Fitting a nanobody to the side of a glutaredoxin

The surface covered by this nanobody lies along one side of a Bacillaceae glutaredoxin. It takes in the start of the first beta strand, a neighbouring strand, and the loop that leads into that neighbour from a helix. It offers backbone groups for hydrogen bonding beside a small hydrophobic patch built around a proline.

The target sequence: MKQQVKIFTKAECPDSQSLKDFLSKDQVPYLEVDITESEEKKKQLQSATGTNIVPAIVIEQKNILGQKKNMIYNGFAVNKEKINRTLKH

The starting nanobody: QLQLVESGGGLVQAGGSLRLSCTASGFTGVMGWFRQGPGKEREFVASISWKGNFIYYADSVKGRFTISRDNAKNTLYLQMNSLKSEDTAVYYCAALRRKDPGSLNNFDYWGKGTRVTVSS

Backbone model:
Amino acid sequence: MKQQVKIFTKAECPDSQSLKDFLSKDQVPYLEVDITESEEKKKQLQSATGTNIVPAIVIEQKNILGQKKNMIYNGFAVNKEKINRTLKH
Amino acid sequence: QLQLVESGGGLVQAGGSLRLSCTASGFTGVMGWFRQGPGKEREFVASISWKGNFIYYADSVKGRFTISRDNAKNTLYLQMNSLKSEDTAVYYCAALRRKDPGSLNNFDYWGKGTRVTVSS
């Protein structure tokens, strides 16, 4: 299975930092969109997740048949186990 | 000491193809390609994890470029198809340092680059 991980974060947000620490510890590479002081990146967050909640994590998975599946989690701490299961699977 | 050595750049006609290579002895982390066009800032092109299970492309190259690696040869590849004049740039091989091994914004090992020129 192939995966892509994009996260939306904000400066001085402990939950955002916890998400980054978690992904880095598990050696999961990610694209970071830091929305601090950027209206353009805030719009990217809304377009991707439908919310203004940070952190957000978008996980795209692609199976060997090329079928794609997106999982979106708003908030890290409240979703930590779901996120972990998604990345391991 | 990690050394990144690119090769395969050159002059190619629009619509053509080119394959870049980068050797990186003894490195097991995320590797990628960046490029810098004339008068532009360096931009992300593609990256690949050691196991090949995490692969990323810039939107501008999706469907045209393919990143791959041969870990037995310590070599990273970029197959560039359907080349456009906008692809003209110096292409850099890069490696992600383990200090923050997850963030693709923090590549800090760089090759010298190889020039690709796409003529019409």

Residues are numbered sequentially along each chain, not by an antibody scheme. Every structure and binding outcome here is a prediction, with no affinity measurement behind it. In each round, a script mutated the working design, meaning the best one so far, and the variant was compared with it.

All three of the nanobody's binding loops, or CDRs, touched the target at the start. Val30 in CDR1 rested on target Pro29. Gly52 through Tyr56, in and beside CDR2, ran along the target's first strand, while Gly102 through Asn105 in CDR3 met target Tyr30 through Glu32.

Round 1 tried Val30Tyr and gave a predicted loss of binding. The valine had sat against target Pro29, but with tyrosine the complex could not be modelled reliably. The ring may have needed more room than this spot offered.

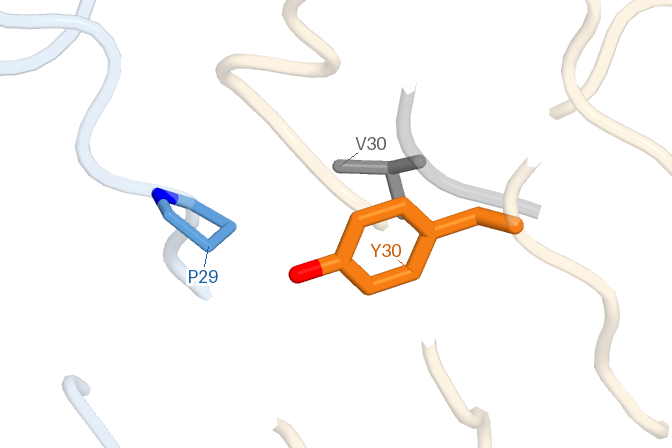
Val30Tyr beside target Pro29, with the old side chain in gray, the new one in orange and target residues in blue. These views use one predicted model apiece and draw its polar contacts as dashes; the text goes by what most predictions agree on, which may be fewer bonds.

In round 2, Leu104Tyr was predicted to diminish binding. Leucine had lain across target Pro29, Tyr30 and Leu31, pairing its backbone with that of Tyr30. The variant had no dependable placement, perhaps because a flat, polar-tipped ring fitted that patch less well than a branched aliphatic chain.

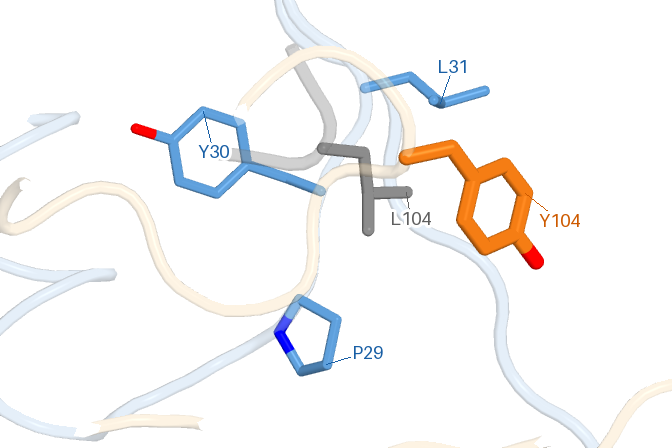
Leu104Tyr with target Pro29, Tyr30 and Leu31.

Round 3 made Arg98Asn in CDR3, for a predicted gain. Neither residue held a steady contact with the target, but binder Gly102 picked up a hydrogen bond from its backbone to target Ser24. The benefit may therefore have been indirect, through the shape of the loop. Asn98 entered the working design.

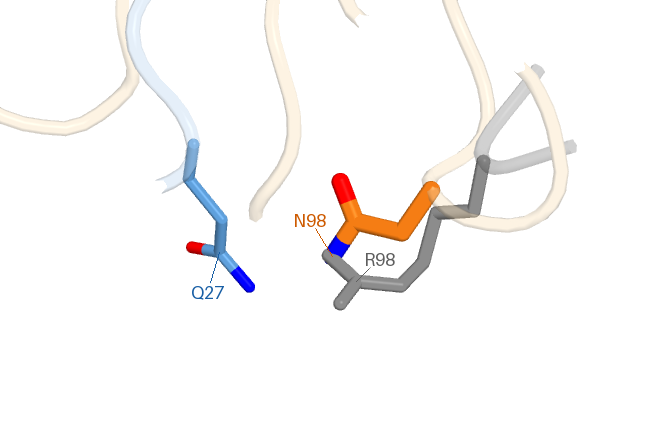
Arg98Asn with target Gln27.

Round 4 paired Tyr56Ile/Pro101Thr, and the result was a predicted loss. Tyr56 had touched target Gln4, Pro29 and Leu31 and hydrogen-bonded to the backbone of Val5 and Pro29. Isoleucine touched Gln4, Pro29 and Tyr30 but had no hydroxyl for those bonds. Binder position 101 only grazed the target either way. Other contacts rearranged too, and the loss could not be assigned to either mutation.

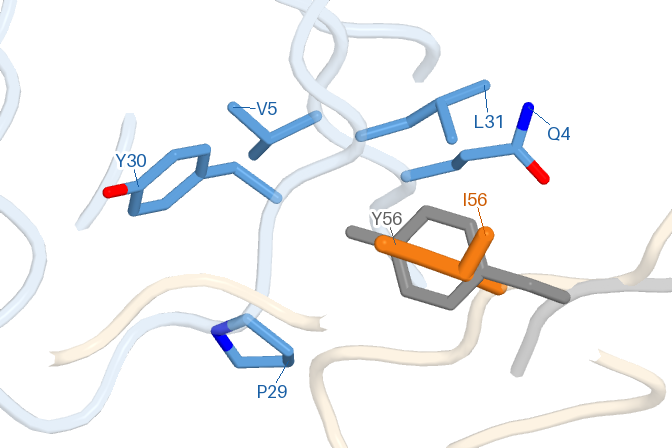
Tyr56Ile with target Gln4, Val5, Pro29, Tyr30 and Leu31.

Phe54Tyr/Gly102Leu, in round 5, brought a large predicted loss. Phe54 had nestled against target Gln3, Val28 and Pro29, while the Gly102 backbone bonded to target Ser24 and Tyr30. No trustworthy model of the variant complex emerged. A hydroxyl in a greasy site or a bulky replacement for a flexible glycine could each have been responsible.

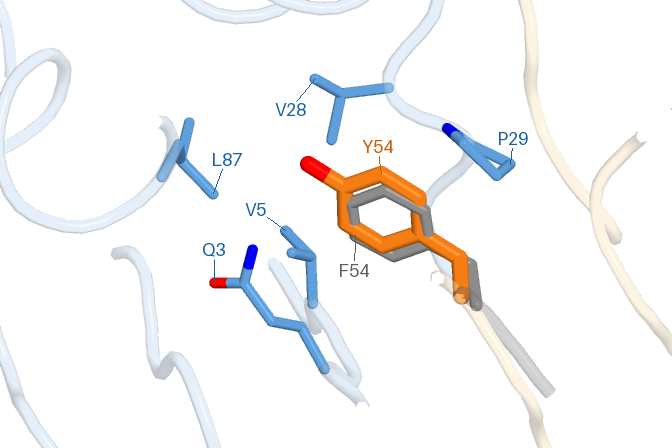
Phe54Tyr with target Gln3, Val5, Val28, Pro29 and Leu87.

Round 6 tested Tyr56Leu, which was predicted to diminish binding. Leucine cannot reproduce the tyrosine's side-chain hydrogen bonds to the target backbone, and the variant's position on the target was uncertain. Hydrophobic character alone was apparently not enough here.

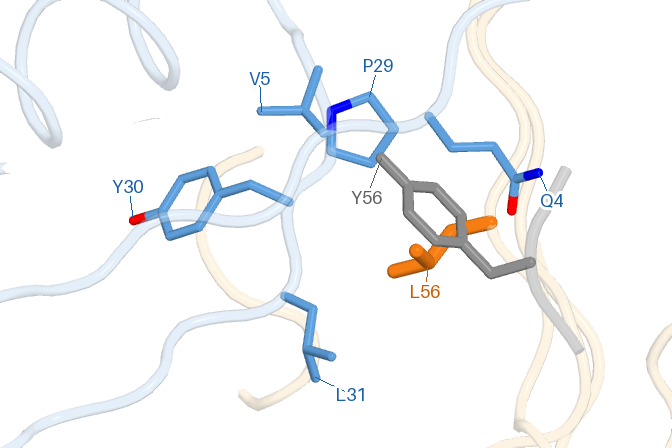
Tyr56Leu with target Gln4, Val5, Pro29, Tyr30 and Leu31.

Asn105Gln, in round 7, left predicted binding about the same. Both amides hydrogen-bonded to the backbone of target Glu32, so the extra methylene seemed to matter little. The working design kept its asparagine.

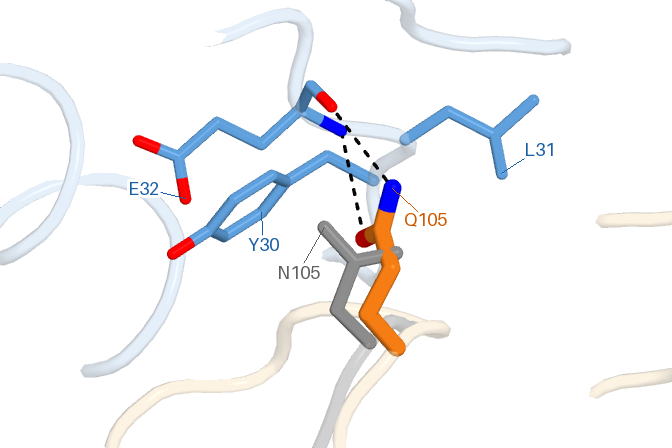
Asn105Gln with target Tyr30, Leu31 and Glu32.

Round 8 combined Gly52Asn/Leu104Gln and was predicted to diminish binding sharply. The Gly52 backbone had bonded to target Lys2, and Leu104 had covered the patch around target Pro29. The variant could not be placed with confidence. Losing glycine's backbone freedom and putting an amide on a hydrophobic patch were both plausible causes.

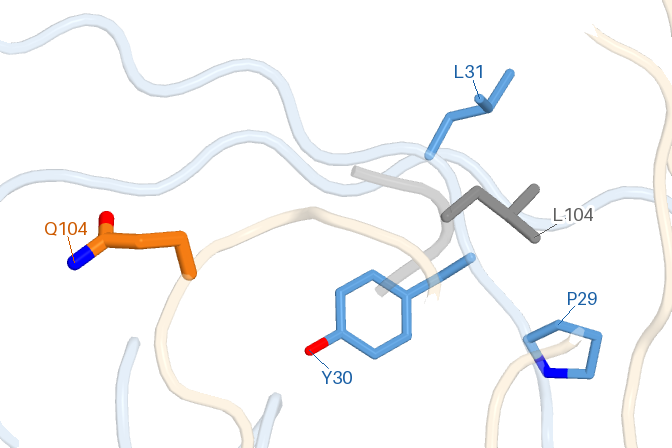
Leu104Gln laid onto the earlier design's pose, with target Pro29, Tyr30 and Leu31.

Round 9 introduced Val30Trp, with a large predicted loss. Where valine had touched target Pro29, tryptophan left no reliable complex to inspect. It fared worse than tyrosine had, suggesting that the penalty here grew with bulk.

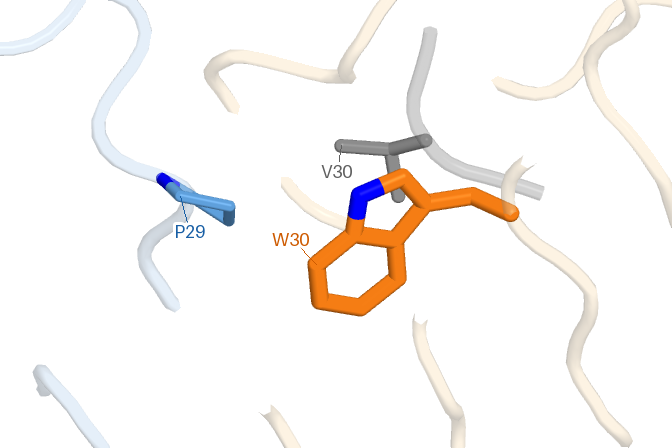
Val30Trp beside target Pro29.

In round 10, Tyr56Val was predicted to boost binding. Valine gave up the tyrosine's hydrogen bonds and settled against target Pro29, Tyr30 and Leu31 as the nanobody shifted. Binder Val30 now reached target Gln27, framework residue Phe44 met target Leu31, and binder Phe54 met target Val5. In exchange, binder Ile55 lost its bond to target Gln4, while Gly102 lost its backbone pairing with target Tyr30 and Ser103 its packing there. A residue smaller than tyrosine, leucine or isoleucine may have let the whole surface seat better. Val56 was carried forward.

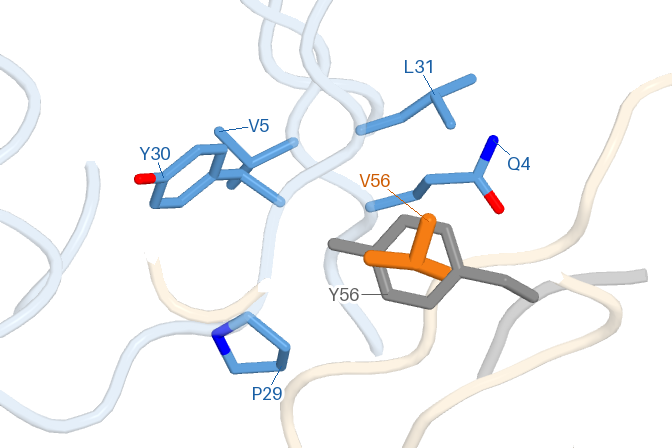
Tyr56Val with target Gln4, Val5, Pro29, Tyr30 and Leu31.

Pro101Asp, in round 11, produced a large predicted loss. The proline had only brushed target Asp21, and the variant had no convincing placement, so direct contacts explained little. Proline may have braced CDR3, or the new carboxylate may have been repelled by Asp21.

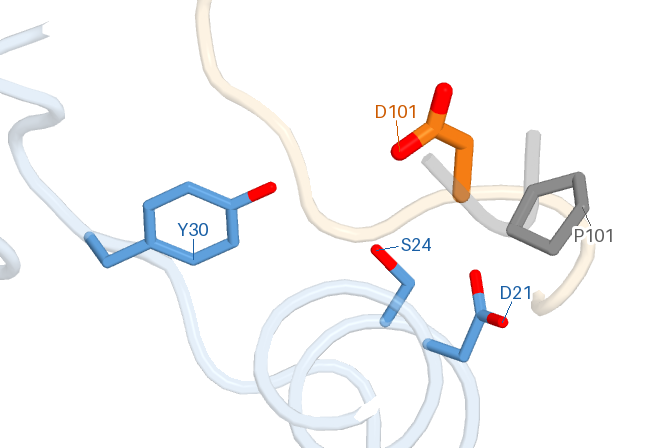
Pro101Asp laid onto the earlier design's pose, with target Asp21, Ser24 and Tyr30.

Round 12 tried Ile55Glu/Ser103Phe and gave a predicted gain. Glu55 kept the isoleucine's backbone pairing with target Gln3 and added packing and a salt bridge with target Lys2. Phe103 lost the serine's hydrogen bond to target Tyr30 and made no lasting contact, and binder Leu104 also lost its backbone bond to Tyr30. The new charge pair looked the likelier explanation, though neither mutation was tested alone. Both joined the working design.

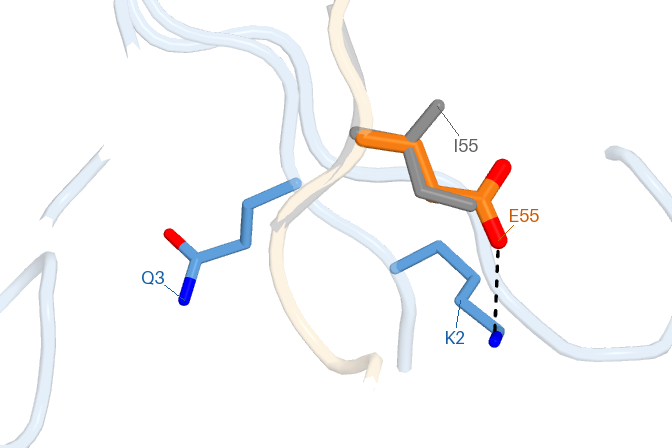
Ile55Glu with target Lys2 and Gln3.

With Ser49Arg/Asp100Asn, round 13 ended in a large predicted loss. Ser49, in CDR2, had touched target Pro29. Arginine kept that contact, reached Gln27 and bonded to the backbone of Asp26. Binder Asn100 met target Ser24, where aspartate had made no steady contact, and binder Asp59 gained a salt bridge with target Lys6. However, binder Val30 came away from Pro29, and Gly52 lost its bond to target Lys2. The new contacts may have come at the expense of a better overall fit.

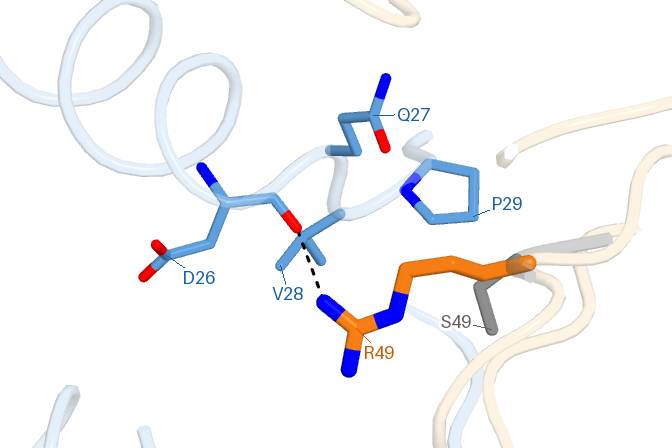
Ser49Arg with target Asp26, Gln27, Val28 and Pro29.

Round 14 tested Phe54Tyr alone, and it was predicted to diminish binding. Both rings contacted target Gln3, Val5, Val28, Pro29 and Leu87, and tyrosine added a hydrogen bond to the Leu87 backbone. In such a largely nonpolar pocket, that bond may not have repaid the cost of stripping water from the hydroxyl.

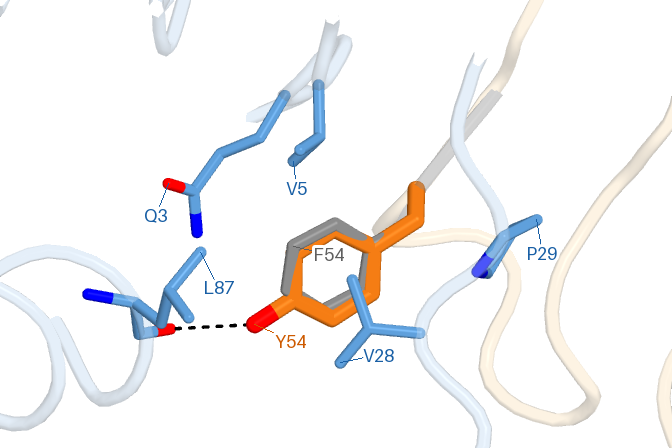
Phe54Tyr among target Gln3, Val5, Val28, Pro29 and Leu87.

Gly52Glu/Glu55Gln, in round 15, gave a large predicted loss. Both original residues had engaged target Lys2, the glycine through its backbone and the glutamate through its charge. With the charge moved to position 52, the complex could no longer be modelled confidently. The cause could have been the missing salt bridge, a strained CDR2 turn, or both.

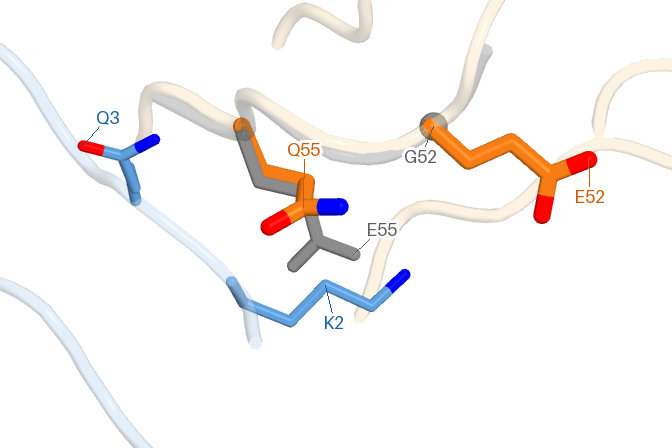
Gly52Glu/Glu55Gln laid onto the earlier design's pose, with target Lys2 and Gln3.

Round 16 made Val56Ile, for a predicted loss. Isoleucine retained the valine's contacts with target Pro29, Tyr30 and Leu31 and added Gln4 and Val5. Those contacts did not explain the loss, though the extra carbon may have interfered with the seating that valine allowed.

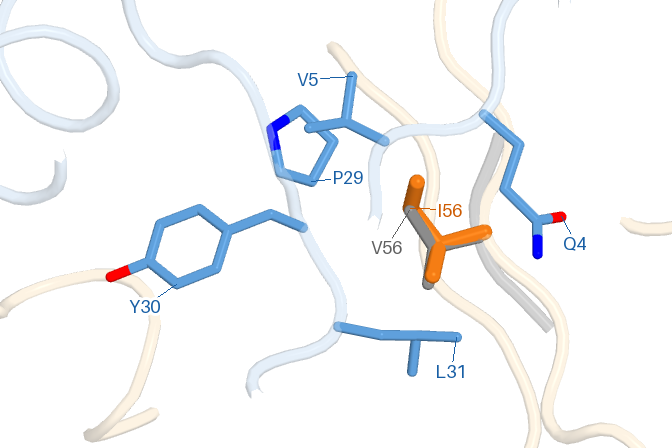
Val56Ile with target Gln4, Val5, Pro29, Tyr30 and Leu31.

In round 17, Asp100Gln was predicted to boost binding. The aspartate had no steady partner on the target, whereas the glutamine's backbone bonded to target Ser24. Elsewhere in CDR3, Leu96 gained a backbone bond to target Gln27, and Phe103 gained packing on target Pro29 and a backbone bond to Tyr30, while Leu104 left Tyr30. Removing a negative charge may have helped the loop settle beside the helix carrying target Asp21. Gln100 was kept.

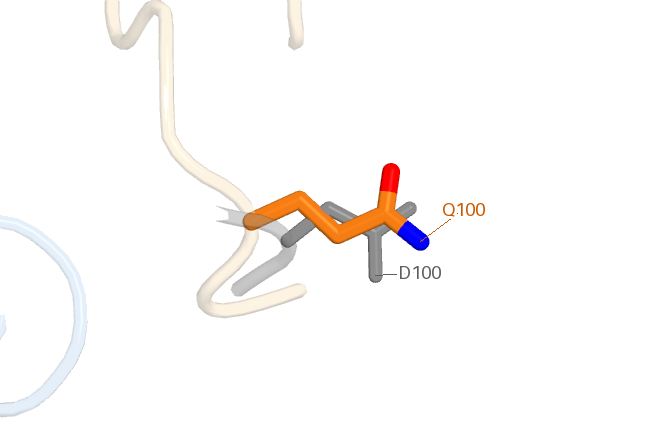
Asp100Gln, with no target residue close enough to be drawn.

The best design overall carried Ile55Glu/Tyr56Val/Arg98Asn/Asp100Gln/Ser103Phe. It showed a large predicted gain over the start, and its interface was modelled with confidence.

The final nanobody: QLQLVESGGGLVQAGGSLRLSCTASGFTGVMGWFRQGPGKEREFVASISWKGNFEVYADSVKGRFTISRDNAKNTLYLQMNSLKSEDTAVYYCAALRNKQPGFLNNFDYWGKGTRVTVSS

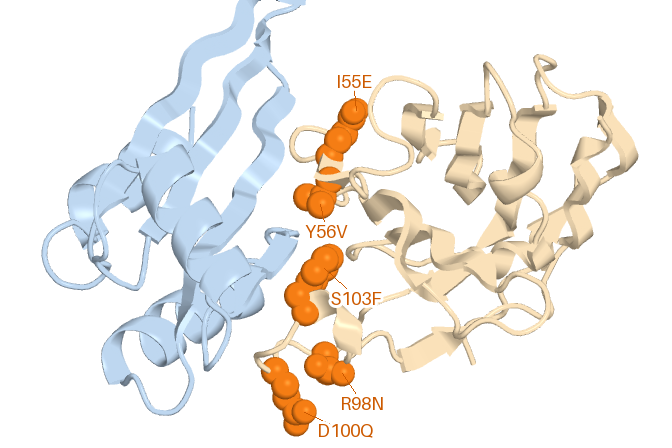
The final complex, with the target in pale blue, the binder in pale orange and side chains that differ from the start as orange spheres.

Against this target, the predictions favored close hydrophobic packing around Pro29. On the binder, that meant valine at 30 and 56, a small serine retained at 49, and phenylalanine at 54 in the pocket lined by target Val5, Val28 and Leu87. Beside that core, the favored design paired its CDR2 backbone with target Gln3 and held target Lys2 with Gly52 and an acidic residue at 55. In CDR3, the predictions favored neutral amides at 98 and 100 and proline at 101, with the loop's backbone bonding to target Ser24, Gln27 and Tyr30, and Phe103 lying on Pro29 and Tyr30.

The predictions argued against aromatic bulk at binder position 30, a hydroxyl on the ring at 54, residues larger than valine at 56, aspartate at 101 and tyrosine at 104. Replacing Gly52, Gly102 or Ser49 also fared badly, although each was changed only alongside another mutation. Added contacts did not reliably bring a predicted gain, and how well the loops sat together on the target appeared to matter more.